The binder covers a mostly helical, largely hydrophobic patch on o-succinylbenzoate synthase from the Terrabacteria group. It is a 75-residue minibinder that meets this surface with two helices and a loop. All structures and effects here come from computational prediction, with no experiment to confirm them.

Target sequence: MKGYQFTYSVYRRPFRQPLTTSHGTWAIREGIIIQLTDANSRAELGEIAPIPWFGSESIDRAIEWCQQVGDNITKDKIHLIPDDLPACQFGFGSALTALELPPTSTLAPKFDLSGLLPTGAAAIAQLPVLVQRGYSTFKWKIGVLPIAQEEAIWRQLMMAVPIDAKLRLDANGGLTQTAAERWLEICSSEARIEFIEQPLAPEEIEIAIELAAKYHTPIALDESVATFDRIQAAYARGWRGIYVIKPGIAGFPWRLAKFVTQHQLDVVFSAVMETKVGTAAALRLASDLKVTRSLGFGVEDWFDDDM

Starting binder: SMSPELREASLPMVVRMFKKFLAEARREDGGITPREAFELFYKEFREVMGEAFSAPYPSILQEAYEKVVEEEARQ

This is the structural model for those sequences.
């Protein structure tokens, strides 16, 4: 019987600036750092970083799981973590994976990251700051101002964005079909637009599939593909565009990796506002999958601590 | 207020924006002067930026205009 010593610590991290989400203001990030220790006293960390409105378990449910585990867990018990606990699956699964690697493996891989622009015309003012910080991929939120105003900003923003850079437009599911089609059309002649992210609500995935077939500008899904079961469902319904995947809530890393490889999914990895522990695990998975698109793991300090 | 380092980073962006604007304006009106194009560009930039149009932008815009005109004169 292969058992690991198990400990965990719940954390609470106030954001420097509360975040606006689909579920209101998110002021405090709660999560769990776990440790597995093998018989040779080698210890590895994992992170459980739930986001319930993206389809993961609540922090309370994750804590209940950790309490039920006790002081020891077997590899078999880790593999039996229920599918309704995708953040627990990632935390335990990534710690287990790390224990099965050589101790000297993996300096942190180097990836290009996307930089987040403010909404509205402030994006033009902030762009030089992000360019100076070394970003070459940027994300700009749309669907927050009247579309005519956003189009006017768009025209200037495209004059401002460097010729070798990429821009992602993120609607967070906030566009009507008519507005989404208008954005897809105006972007069609602009090669620097990498994709439009989640133009429609997750319930409208059939319309998103139709739009992806009709327009040249690539579409990415985020909220629609946030968990492993949602990734599988989107694929089964015919989604073949870009998948913005949040590994921290996408279940066991090996299962996600197998599915991505088997179906040759076009992926972008993005953060779940985790600590360095969860980020390292996500970057290891991105390295294993040879992800080439810039990652949605901003280097901005969301928190005052250095976790 | 914009730091000198950040102002220095913003100038190339505005130069790039004005060069693209000027090229488009010339396609629509081959007789347009750089000064005339700049007056239109300045107005549109200010309108689009709205509240983001801060105190350093007038001087940045003027410097970008002068840089583009000087470059064309040397060609």

Each design modifies the baseline, the best binder so far. Substitutions are always in the binder, and residues numbered above 100 are the target's.

## Design 1: position 52

Ala52, in the loop, grazes target Ala121 and Ala122. Changing Ala52 to Leu greatly weakens predicted binding, and no reliable complex emerges. A longer hydrophobic side chain is a plausible partner for these alanines, so the contacts do not explain the loss.

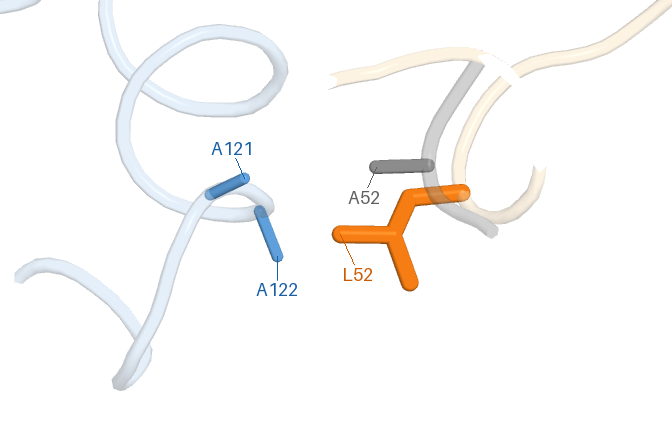
Ala52 to Leu overlaid on the baseline pose near target Ala121 and Ala122, with the old side chain gray, the new one orange and target residues blue. In every panel, a dashed line is a polar contact in that particular model; some don't hold up in repeat predictions, and the text doesn't count them.

## Design 2: positions 6, 9 and 17

Three helix 1 residues change: Leu6 to Tyr, Ala9 to Leu and Met17 to Val. Leu6 brushes target Val129, Ala9 brushes Pro128 and Gln132, and Met17 rests against Gln156, Met159 and Ala160. With these applied, predicted binding is sharply reduced, and the binder's placement is uncertain. Valine may lack methionine's reach, but any of the three could be responsible.

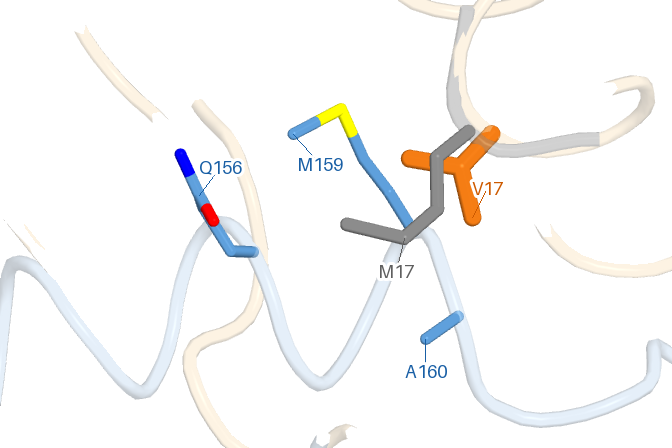
Met17 to Val overlaid on the baseline pose near target Gln156, Met159 and Ala160.

## Design 3: position 9

Ala9 to Val enlarges the residue lightly touching target Pro128 and Gln132. In its presence, modelled binding appears diminished. Val9 presses more closely on both, while binder Met49 loses target Ala125. The added bulk may shift the binder on the surface.

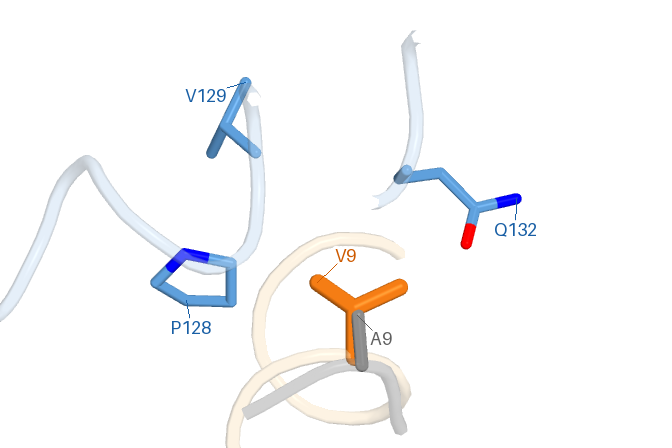
Ala9 to Val beside target Pro128, Val129 and Gln132.

## Design 4: positions 45 and 48

Phe45 to Thr and Val48 to Thr alter helix 2, where both residues contact target Gln156 and Val48 also meets Ala152 and Ile153. The predicted outcome, relative to the baseline, is a large loss, with no dependable pose. Removing an aromatic ring and adding hydroxyls probably spoils hydrophobic packing, though the two effects cannot be separated.

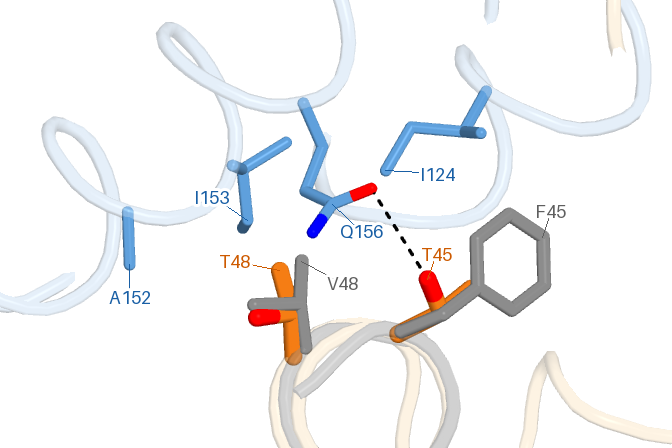
Phe45 to Thr and Val48 to Thr with target Ile124, Ala152, Ile153 and Gln156.

## Design 5: position 20

Lys20 lies against target Met159, close to the likewise positive Arg192. Given Lys20 to Thr, predicted binding rises, and this design becomes the baseline. Thr20 keeps the Met159 contact without the charge, so relief of repulsion is the likely reason.

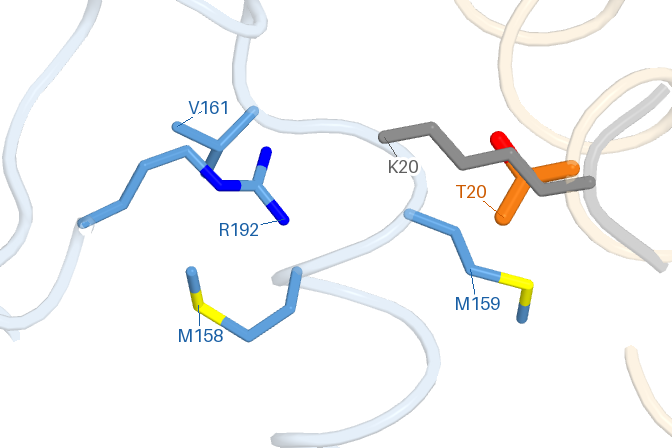
Lys20 to Thr near target Met159 and Arg192.

## Design 6: positions 10 and 13

Ser10 to Asp and Met13 to Lys add charges to helix 1. Ser10 skims target Pro128, while Met13 nestles among Ile124, Leu127, Pro128 and Ala160. With this pair, the baseline is predicted to remain by far the better binder, and the variant finds no convincing pose. Burying lysine among nonpolar residues is probably costly, although Asp10 may contribute.

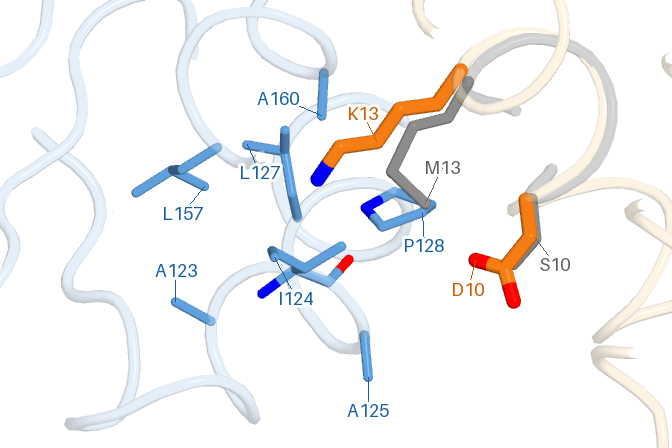
Ser10 to Asp and Met13 to Lys overlaid on the baseline pose near target Ile124, Leu127, Pro128 and Ala160.

## Design 7: positions 12 and 52

Pro12 has no consistent target contact, and Ala52 grazes target Ala121 and Ala122. Together, Pro12 to Ala and Ala52 to Leu strengthen predicted binding, and both enter the baseline. Leu52 sits firmly against the two alanines, binder Glu44 gains a salt bridge with target Arg155, and binder Met49 loses Ala125.

The same leucine fared badly in design 1, so its effect appears to depend on Ala12, Thr20 or both. Removing a proline may regularize helix 1, but that substitution is not tested alone.

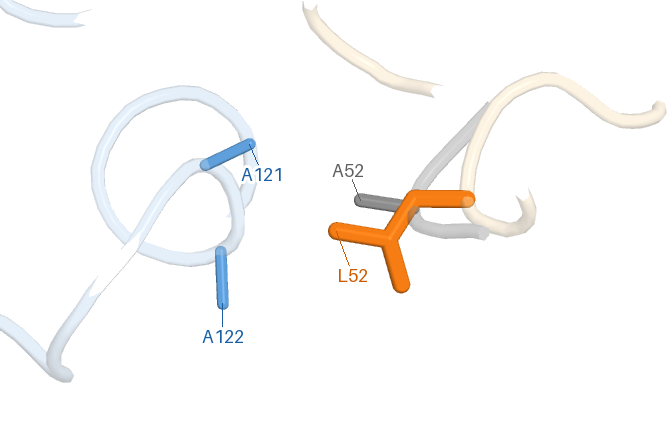
Ala52 to Leu beside target Ala121 and Ala122.

## Design 8: position 5

Glu5 to Ser shortens a residue in marginal contact with target Gln132. With it applied, binding is presumably maintained, as the prediction hardly changes, and the baseline stays. Ser5 hydrogen bonds with Gln132, including through backbone. However, the binder loses its Glu44 bridge to Arg155 and its Phe45 contact with Gln156, which may offset the gain.

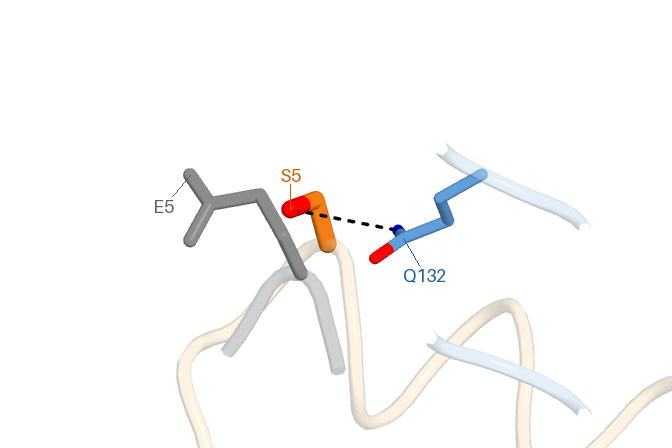
Glu5 to Ser beside target Gln132.

## Design 9: position 17

Met17 to Leu replaces the side chain lying across target Gln156, Met159 and Ala160. In its presence, modelled binding appears greatly diminished, leaving no trustworthy pose. Leucine is also hydrophobic, which suggests that methionine's slender, flexible shape matters here.

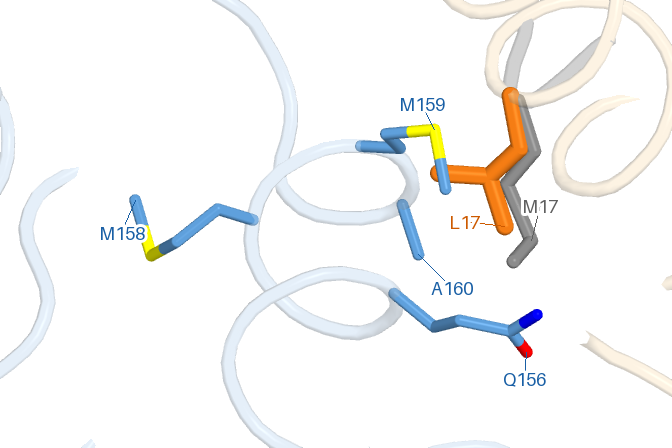
Met17 to Leu overlaid on the baseline pose near target Gln156, Met159 and Ala160.

## Design 10: positions 17 and 49

Met17 to Phe revisits the same site, while Met49 to Gln changes a helix 2 contact with target Ile124. The computed outcome against the baseline is a heavy loss, and the complex is poorly defined. A rigid ring may not fit at 17, and a polar amide may be a poor neighbor for isoleucine; either could be the cause.

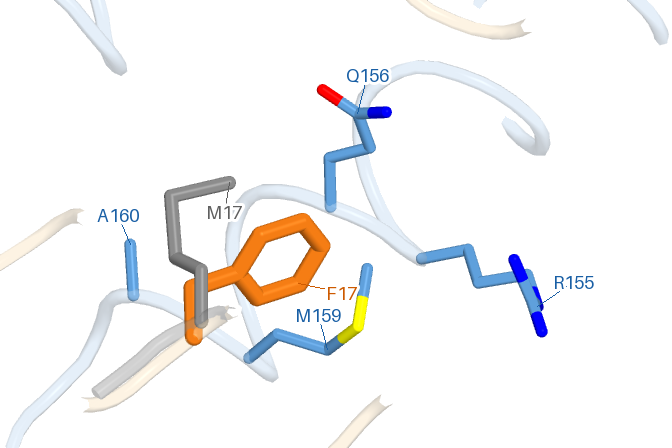
Met17 to Phe overlaid on the baseline pose near target Gln156, Met159 and Ala160.

## Design 11: position 13

Met13 occupies the space among target Ile124, Leu127, Pro128 and Ala160. Given Met13 to Trp, predicted binding drops steeply, without a reliable pose. The bulky indole probably cannot settle where a flexible chain does.

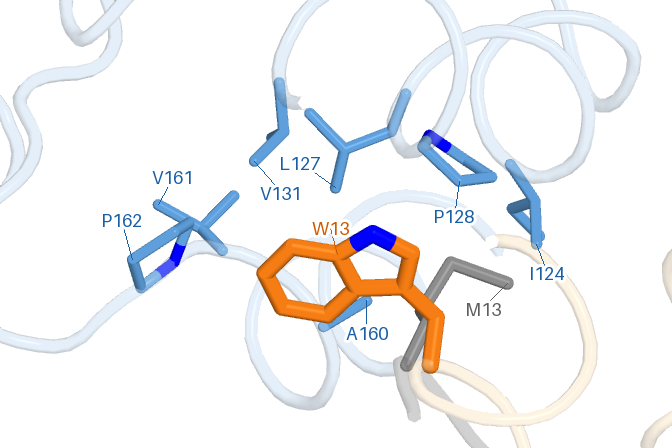
Met13 to Trp among target Ile124, Leu127, Pro128 and Ala160.

## Design 12: positions 16, 48 and 52

This design combines Arg16 to Tyr, Val48 to Ala and Leu52 to Phe. Arg16 hydrogen bonds to the backbone of target Ala160 and leans on Pro162. Val48 meets Ala152, Ile153 and Gln156, and Leu52 covers Ala121 and Ala122. With these changes, the baseline is expected to be much the better binder, and the variant's position is unresolved. A lost hydrogen bond, a gap at 48 or crowding at 52 could each contribute.

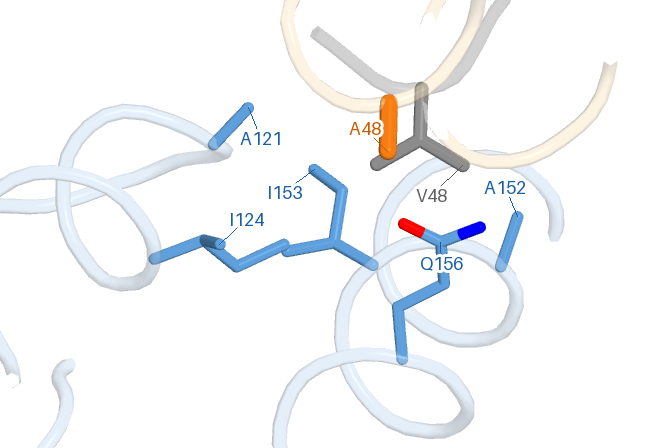
Val48 to Ala overlaid on the baseline pose near target Ala152, Ile153 and Gln156.

## Design 13: position 9

Ala9 now rests against target Gln132. Changing Ala9 to Leu greatly weakens predicted binding. Leu9 keeps that contact, but binder Glu44 loses its backbone hydrogen bond to target Gln156, and Phe45 also parts from Gln156. As with valine, extra bulk here seems to disturb helix 2 from a distance.

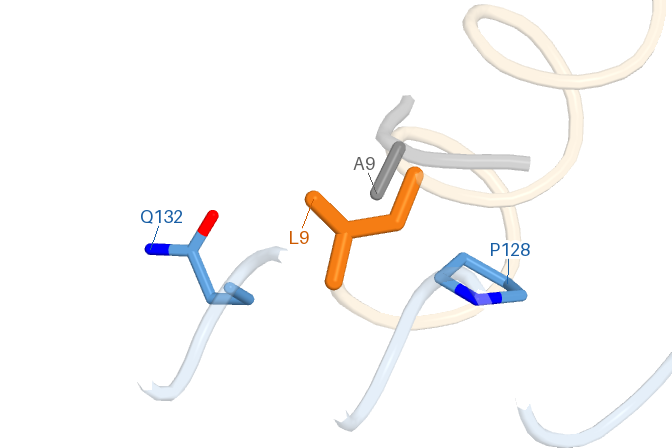
Ala9 to Leu beside target Pro128 and Gln132.

## Design 14: positions 10, 17 and 45

The substitutions are Ser10 to Asn, Met17 to Gln and Phe45 to Trp. Ser10 skims target Pro128, Met17 spans Gln156, Met159 and Ala160, and Phe45 contacts Gln156. With all three applied, predicted binding is severely reduced, and no credible pose remains. Glutamine approximates methionine's shape but is polar, and tryptophan may crowd the interface; no single substitution can be blamed.

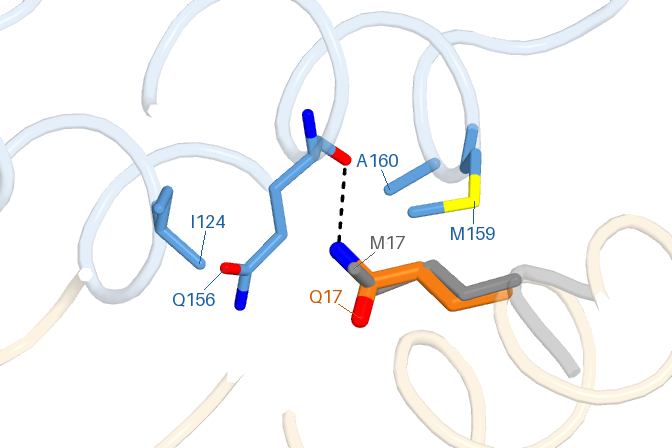
Met17 to Gln near target Gln156, Met159 and Ala160.

## Design 15: positions 5, 10 and 43

Glu5 to Ser is joined by Ser10 to Thr and Lys43 to Ala. Glu5 and Ser10 lightly touch target Gln132 and Pro128, respectively, while Lys43 has no consistent target contact. In the presence of all three, modelled binding appears enhanced, and they are kept.

Ser5 again hydrogen bonds with Gln132, Thr10 only brushes Pro128, and Ala43 makes no lasting contact. Binder Glu44 loses its backbone hydrogen bond to Gln156. Since Ser5 alone made little difference, Thr10 or Ala43 probably contributes, but the contacts do not show how.

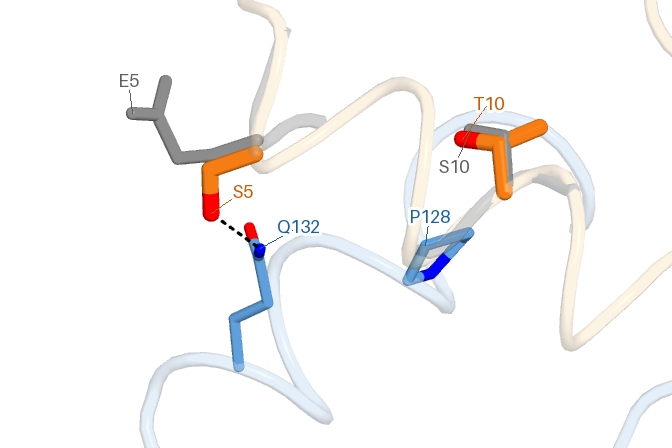
Glu5 to Ser and Ser10 to Thr near target Gln132 and Pro128.

## What the predictions favor

Design 15 is the best overall, with a confidently modelled interface and far better predicted binding than the start. It carries Ser5, Thr10, Ala12, Thr20, Ala43 and Leu52.

Final binder: SMSPSLREATLAMVVRMFKTFLAEARREDGGITPREAFELFYAEFREVMGELFSAPYPSILQEAYEKVVEEEARQ

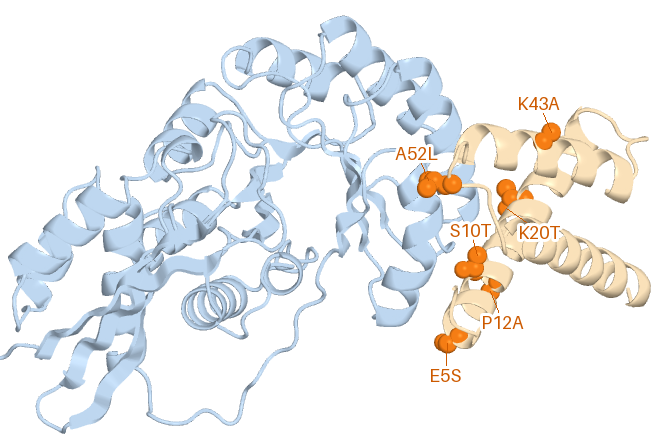
The final complex, with the target pale blue, the binder pale orange and side chains that differ from the start as orange spheres.

The predictions favor flexible hydrophobic side chains at the center: binder Met13 among target Ile124, Leu127, Pro128 and Ala160, and Met17 against Gln156, Met159 and Ala160. Every design replacing either fares far worse. Binder Phe45, Val48 and Met49 extend the nonpolar surface across Ile124, Ala152, Ile153 and Gln156, and Arg16 bonds to the Ala160 backbone. These four seem worth keeping, though they are changed only in combinations.

At the edges, the predictions favor a small residue at binder position 9 and an uncharged one at 20. Ser5 offers hydrogen bonds to target Gln132 without a clear gain of its own, and Leu52 suits Ala121 and Ala122 in a binder that also has Ala12 and Thr20. They argue against bulk at 9 and 13, branching at 17, positive charge near target Arg192 and, more tentatively, polar groups in the hydrophobic center.